The target, an Aspergillus beta/gamma crystallin 'Greek key' domain-containing protein (possibly just one domain of it): MVRLAHAFVSLLGLSPFAMAQTIPQVTLWKDMYYEGDSVQVPADNHCHALSEFQPDLTRQVSSIQIPDGIQCYLTEWECLGIIDDADTKIIGSPGISSLYNVDFNNKLVNIACLTPA

The starting binder, a nanobody: QVQLQQSGGGLVQAGGSLRLSCAASGRTSSIYVMGWFRQAPGKEREFVGGILWNGDYTTYADSVRGRFTISRDDAKATVYLQMNSLKPEDTAVYYCATRYIPDDVQYGDLYSIWGQGTQVTVSS

The site combines strand residues of the target, including Y73, I90 and L114, with a loop carrying L80 and I83. The nanobody meets it with all three CDR loops and part of its framework, and CDR3 pairs backbone to backbone with target I90 and G92. Numbering runs sequentially along each chain and follows no antibody scheme.

All structures and outcomes here are computed predictions, and none is measured. Each round changes the parent sequence, meaning the best design so far.

## Round 1: Y32I/M34V

In the binder's CDR1, Y32 rests on target Y73, I90 and L114, while M34 makes no lasting contact. Does Y32I/M34V hurt or help binding?

Prediction: It helps greatly, and this becomes the parent sequence. I32 keeps the same partners, and binder V33 now reaches target Y73. A smaller side chain may let the loop settle closer, but the credit cannot be divided between the changes.

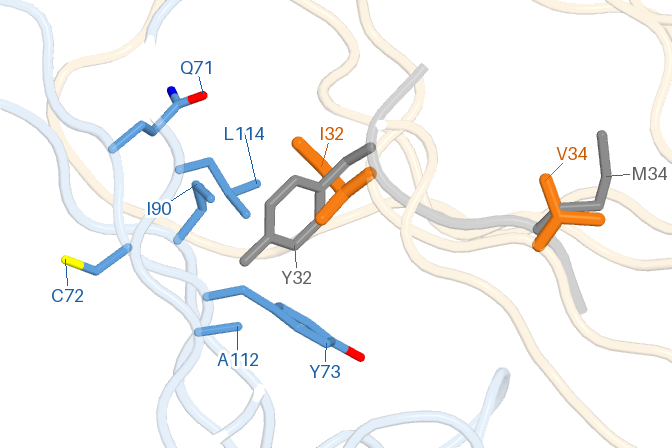
Y32I/M34V near target Y73, I90 and L114, with old side chains gray, new ones orange and target residues blue. Only one of the repeated predictions is pictured each time, with dashes for its possible hydrogen bonds; some don't hold up in repeat predictions, and the text doesn't count them.

## Round 2: I32F/R99K

Binder I32 touches target Y73, I90 and L114, and R99 in CDR3 hydrogen-bonds to target T88. Does I32F/R99K bind more tightly or more loosely than the parent sequence?

Prediction: Much more loosely. F32 retains its partners, while K99 trades T88 for the backbone of target I83 and D85. Either the returning aromatic bulk or the loss of arginine's forked tip could be responsible.

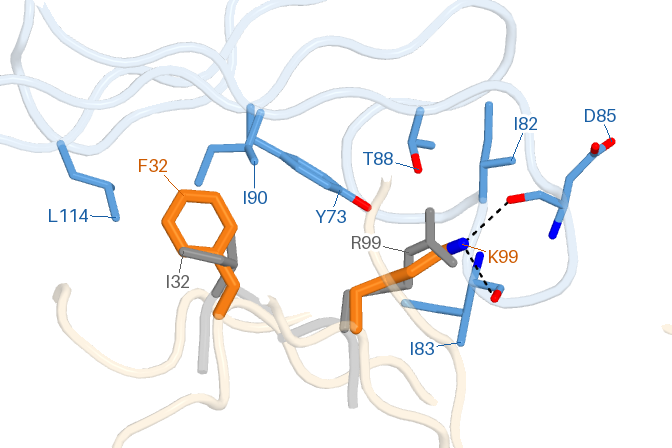
I32F/R99K with target Y73, I83, D85 and T88.

## Round 3: V33I

V33 in CDR1 lies against target Y73 and L80. Would V33I hurt how the binder sticks?

Prediction: No, it likely has no real effect, and valine stays. I33 meets the same pair, so the extra carbon seems to fit without adding much.

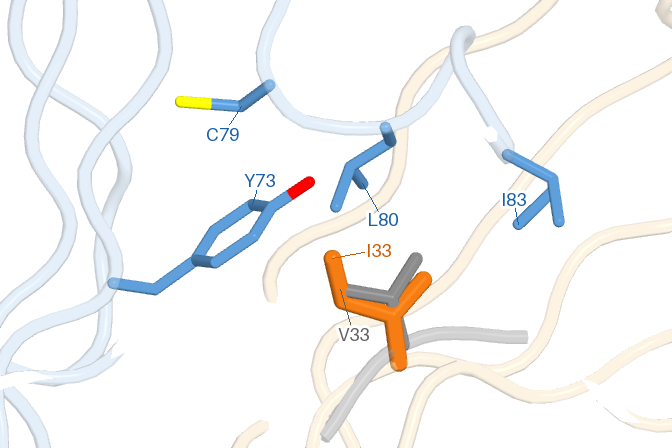
V33I beside target Y73 and L80.

## Round 4: L52S

L52 in CDR2 nestles among target H46, L80 and A112. Does L52S compromise binding?

Prediction: Yes, severely. Serine only grazes target L80, and is probably too short and polar to cover this largely nonpolar patch.

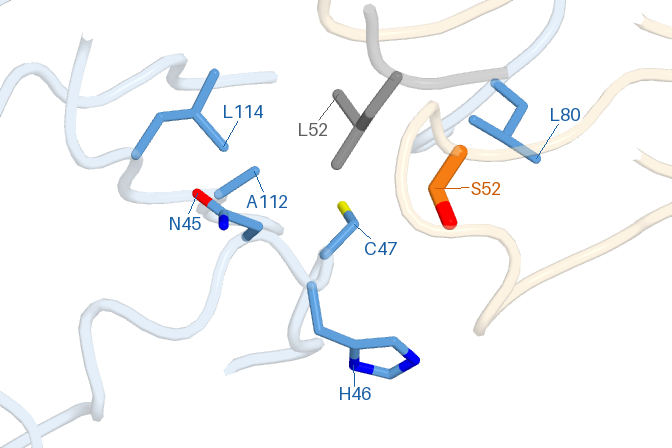
L52S with target H46, L80 and A112.

## Round 5: L52F

The parent sequence still has L52 against target H46, L80 and A112. Does L52F help or hurt?

Prediction: It hurts. The ring gains target Y73 and L114 but leaves H46, and binder I32 loses its hold on Y73. Phenylalanine may be crowding a neighbor out of place.

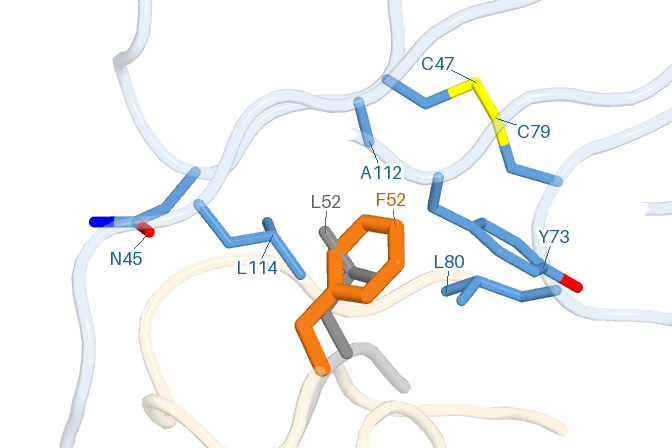
L52F among target Y73, L80, A112 and L114.

## Round 6: L52A

L52A trims that same binder leucine, the partner of target H46, L80 and A112, to a methyl group. Is binding tighter or looser?

Prediction: Far looser. No reliable bound arrangement emerges, so there are no contacts to interpret. Taken with serine, the result suggests that this position needs volume as well as nonpolar character.

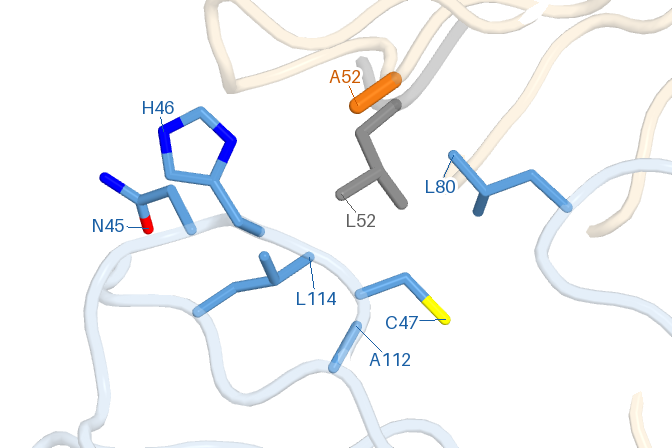
L52A with target H46, L80 and A112.

## Round 7: Y111E

Y111 in CDR3 has no persistent contact with the target. Would Y111E weaken the binder's grip?

Prediction: No, it should help, and the change joins the parent sequence. Glutamate finds no regular partner either, so the contacts do not explain the gain. An effect on loop shape or overall charge is possible.

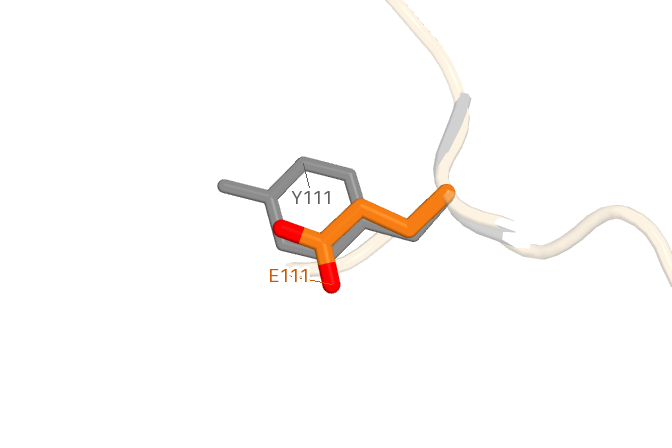
Y111E, with no target residue near enough to draw.

## Round 8: S112Y

Next along CDR3, binder S112 hydrogen-bonds to the backbone of target I83. Does S112Y compromise binding?

Prediction: Yes, by a wide margin. Tyrosine loses the bond and merely brushes target I82 and I83, while binder W114 comes away from I83. The ring is probably too large for this corner.

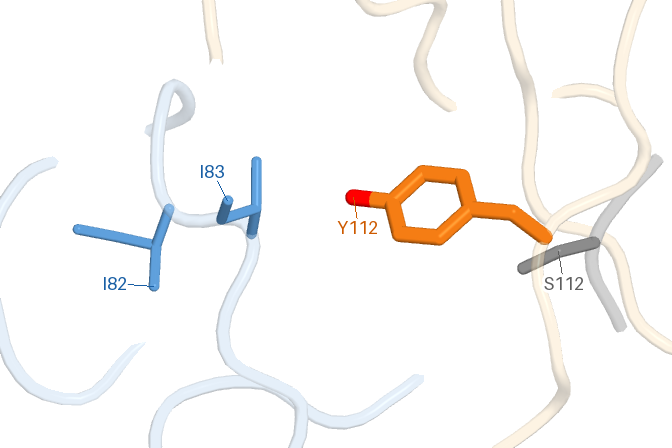
S112Y near target I82 and I83, with the old binder laid onto the new pose.

## Round 9: L110Y

L110 in CDR3 sits against target Y73, T88, K89 and I90. Is L110Y a help or a hindrance to binding?

Prediction: A major hindrance. Tyrosine keeps only I90, and the backbone hydrogen bond between binder G108 and target I90 disappears. A long, flat side chain seems to disturb the pairing of CDR3 with the strand.

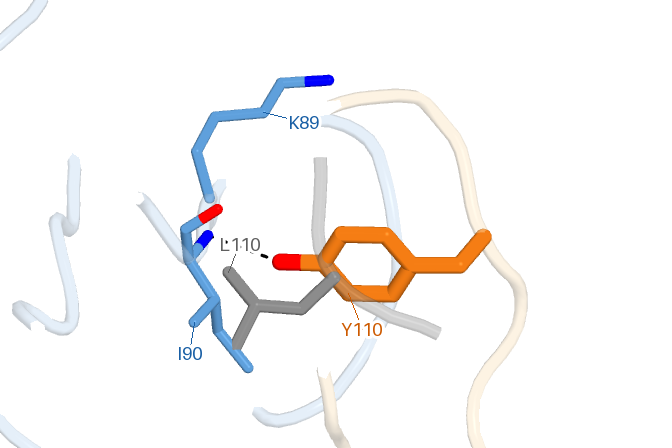
L110Y near target K89 and I90, with the old binder superimposed on the new pose.

## Round 10: I101F/Y107V

In CDR3, I101 touches target I90, and Y107 covers target I91, I96 and V102. Does I101F/Y107V hold on more tightly or more loosely?

Prediction: Much more loosely. F101 stays on I90, V107 no longer reaches I96, and binder L110 loses target T88 and K89. Added bulk at one position, a gap at the other, or both may unsettle the loop.

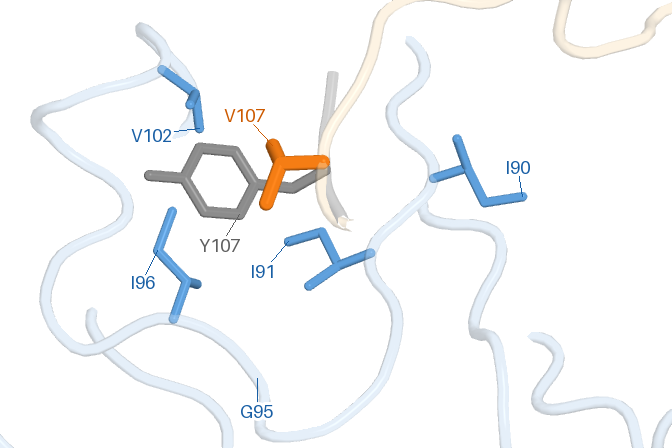
Y107V with target I91, I96 and V102.

## Round 11: I32E/Y57W

Binder I32 contacts target Y73, I90 and L114, while Y57 in CDR2 leans on target H46, C47 and L80. Would I32E/Y57W hurt binding?

Prediction: Yes, badly. E32 loses I90, W57 meets only target C47 and C79, and binder V33 and L52 also shed contacts. A charge on a greasy surface and an oversized ring are both plausible causes, and this round cannot separate them.

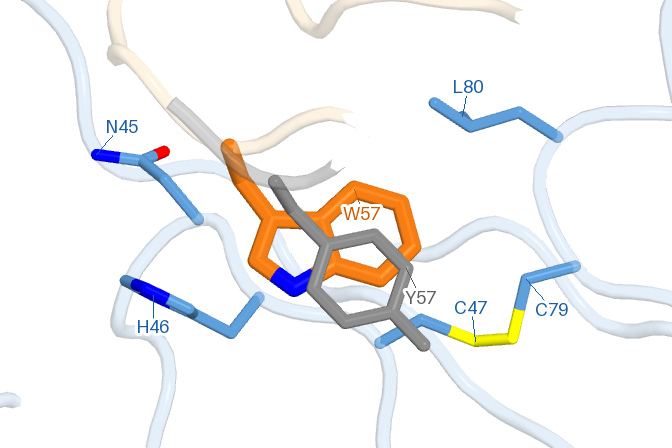
Y57W with target H46, C47, C79 and L80.

## Round 12: T59Y

T59 in CDR2 touches target L80. Does T59Y compromise binding relative to the parent sequence?

Prediction: Yes, it does. Tyrosine keeps L80 and adds target E78, so the contacts offer no clear explanation. Touching more of the target need not mean fitting it better.

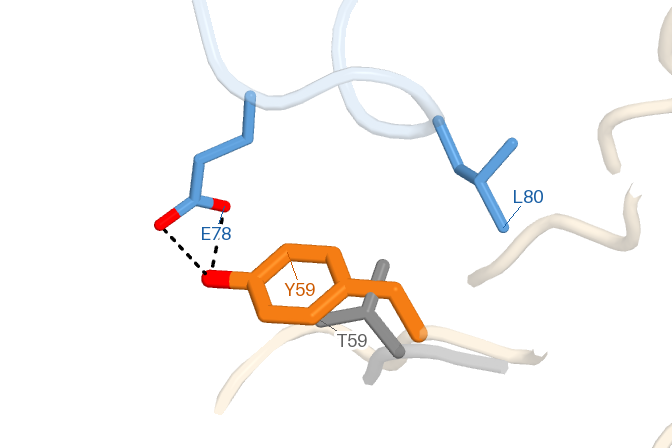
T59Y beside target E78 and L80.

## Round 13: S112G

Binder S112 still bonds to the backbone of target I83. Does S112G, which removes the side chain, hurt or help?

Prediction: Neither, so serine remains. Glycine only skims I83, which suggests that the hydrogen bond is dispensable and that tyrosine's trouble here comes from its size.

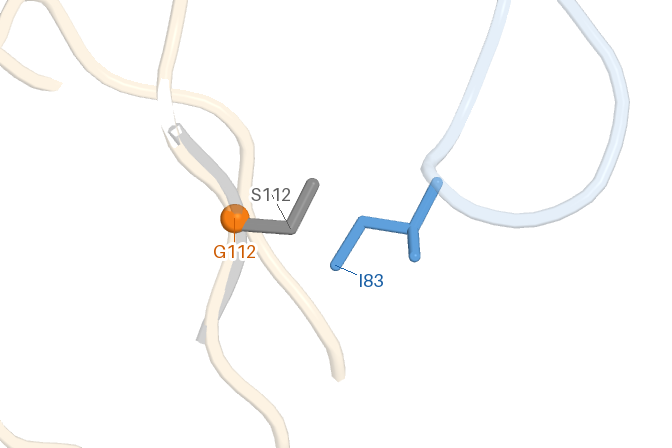
S112G next to target I83.

## Round 14: L52I

L52I moves the branch point of the binder side chain that meets target H46, L80 and A112. Is the variant a tighter or a looser binder?

Prediction: It binds about as well, and leucine is retained. Isoleucine keeps only H46, so a medium-sized aliphatic group may matter more here than the exact partners.

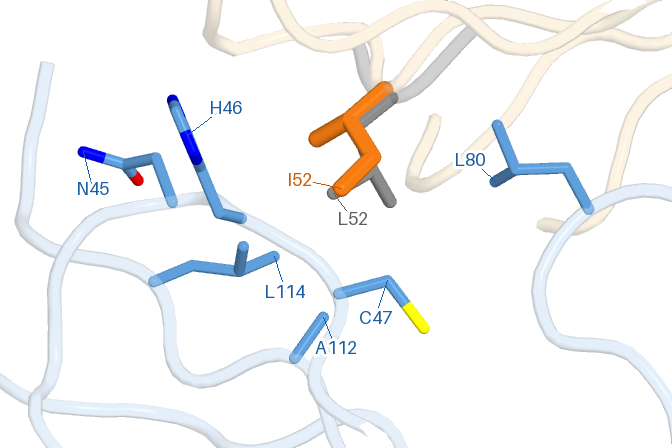
L52I with target H46, L80 and A112.

## Round 15: I32V

Back in CDR1, I32 lies on target Y73, I90 and L114. Would I32V hurt how the binder sticks?

Prediction: No, little should change, and isoleucine stays. Valine touches only Y73, yet a compact, branched side chain appears sufficient.

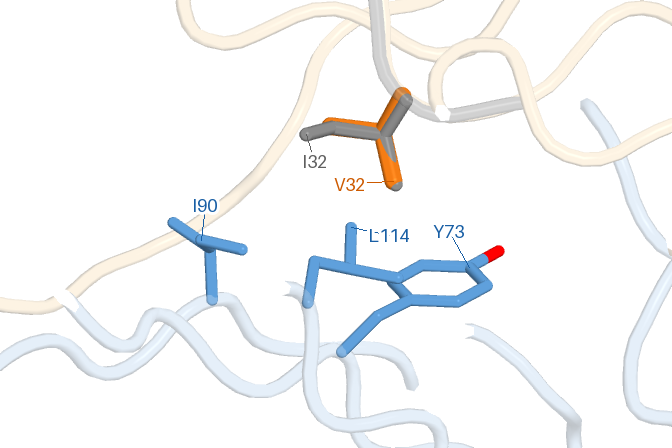
I32V with target Y73, I90 and L114.

## Round 16: Y107N

Y107 in CDR3 spreads over target I91, I96 and V102. Does Y107N compromise binding?

Prediction: No, it is an improvement, and it enters the parent sequence. Asparagine gives up V102, keeps I91 and I96, and hydrogen-bonds to the backbone of target G92. That bond plausibly outweighs the losses, which include binder Q106's contact with target G95.

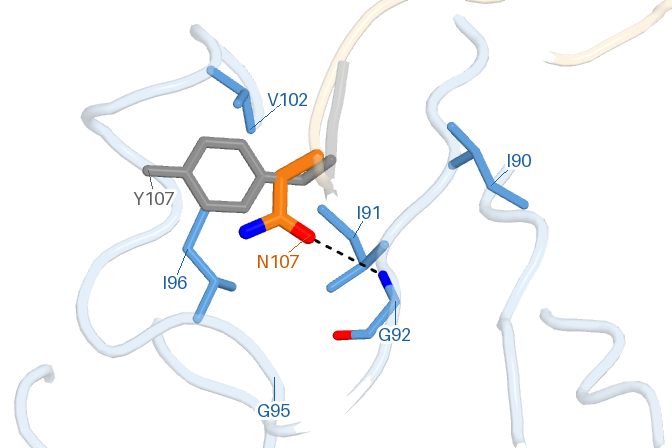
Y107N with target I91, G92, I96 and V102.

## Round 17: V33A/G50L

Binder V33 rests on target Y73 and L80, while G50 in CDR2 scarcely reaches L80. Does V33A/G50L help or hurt?

Prediction: It hurts a great deal. L50 meets target L80 and I83, but A33 loses regular contact, and binder L52 and L110 lose target A112 and K89, respectively. The cause could be a hollow at 33, crowding at 50, or both.

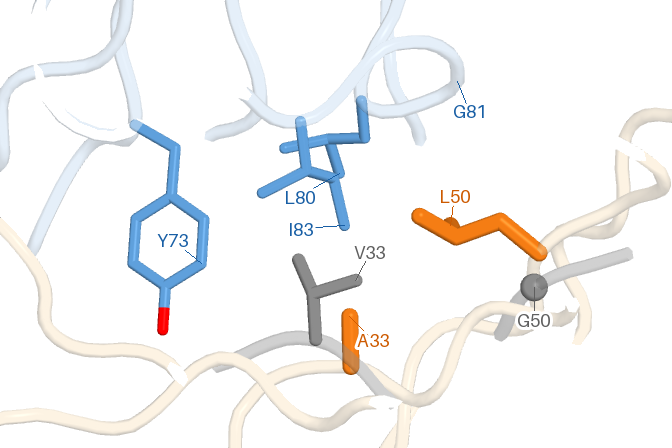
V33A/G50L with target Y73, L80 and I83.

## Round 18: T59V

Binder T59 borders target L80, and T59V swaps its hydroxyl for a methyl. Does this tighten or loosen binding?

Prediction: Neither, and threonine is kept. Valine also touches L80, suggesting that compact shape counts for more than the hydroxyl.

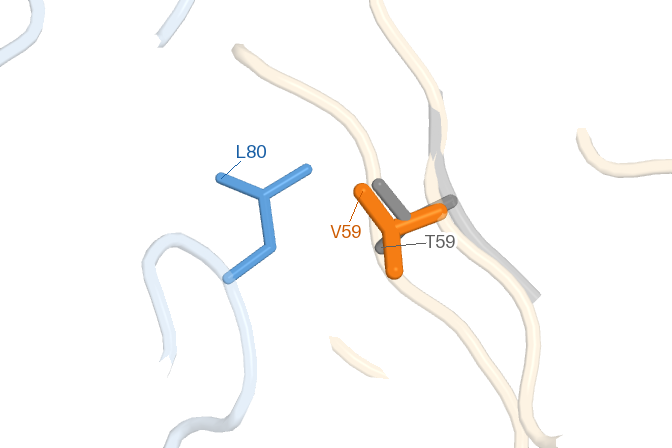
T59V beside target L80.

## The resulting design

The best design carries Y32I/M34V/Y107N/Y111E. Its interface is modelled with confidence, and it is predicted to bind far better than the starting nanobody.

Its sequence: QVQLQQSGGGLVQAGGSLRLSCAASGRTSSIIVVGWFRQAPGKEREFVGGILWNGDYTTYADSVRGRFTISRDDAKATVYLQMNSLKPEDTAVYYCATRYIPDDVQNGDLESIWGQGTQVTVSS

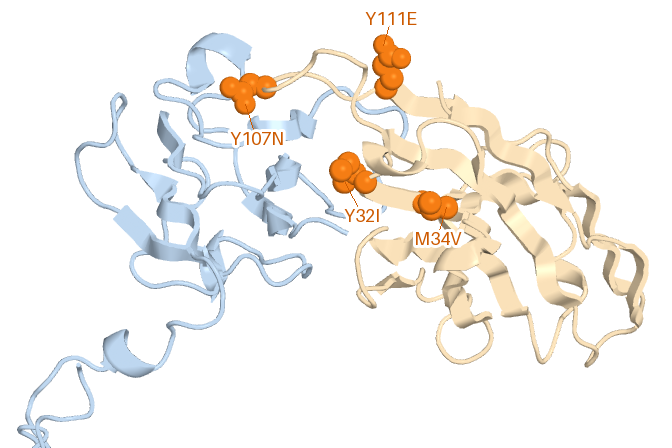
The whole final complex, with the target pale blue, the binder pale orange and side chains that differ from the start as orange spheres.

## What does this target want?

The predictions favor moderately sized aliphatic side chains against the target's nonpolar surface around Y73, L80 and I90. On the binder, that means isoleucine or valine at 32 and 33, leucine or isoleucine at 52, and leucine at 110. Threonine or valine suits binder position 59, and serine or glycine suits 112.

They also favor polar groups that meet the target's backbone, notably asparagine at binder position 107, beside the backbone pairing made by Q106 and G108. The best design retains binder R99 against target I83 and T88, binder Y57 against target L80, and a salt bridge from binder D109 to target K89, though none of these is tested alone. Glutamate is preferred to tyrosine at binder position 111, for reasons that remain unclear.

What the predictions discourage is shrinking binder position 52 to serine or alanine, or placing an aromatic ring at 52, 59, 110 or 112. On this surface, a larger side chain often appears to cost its neighbors their contacts.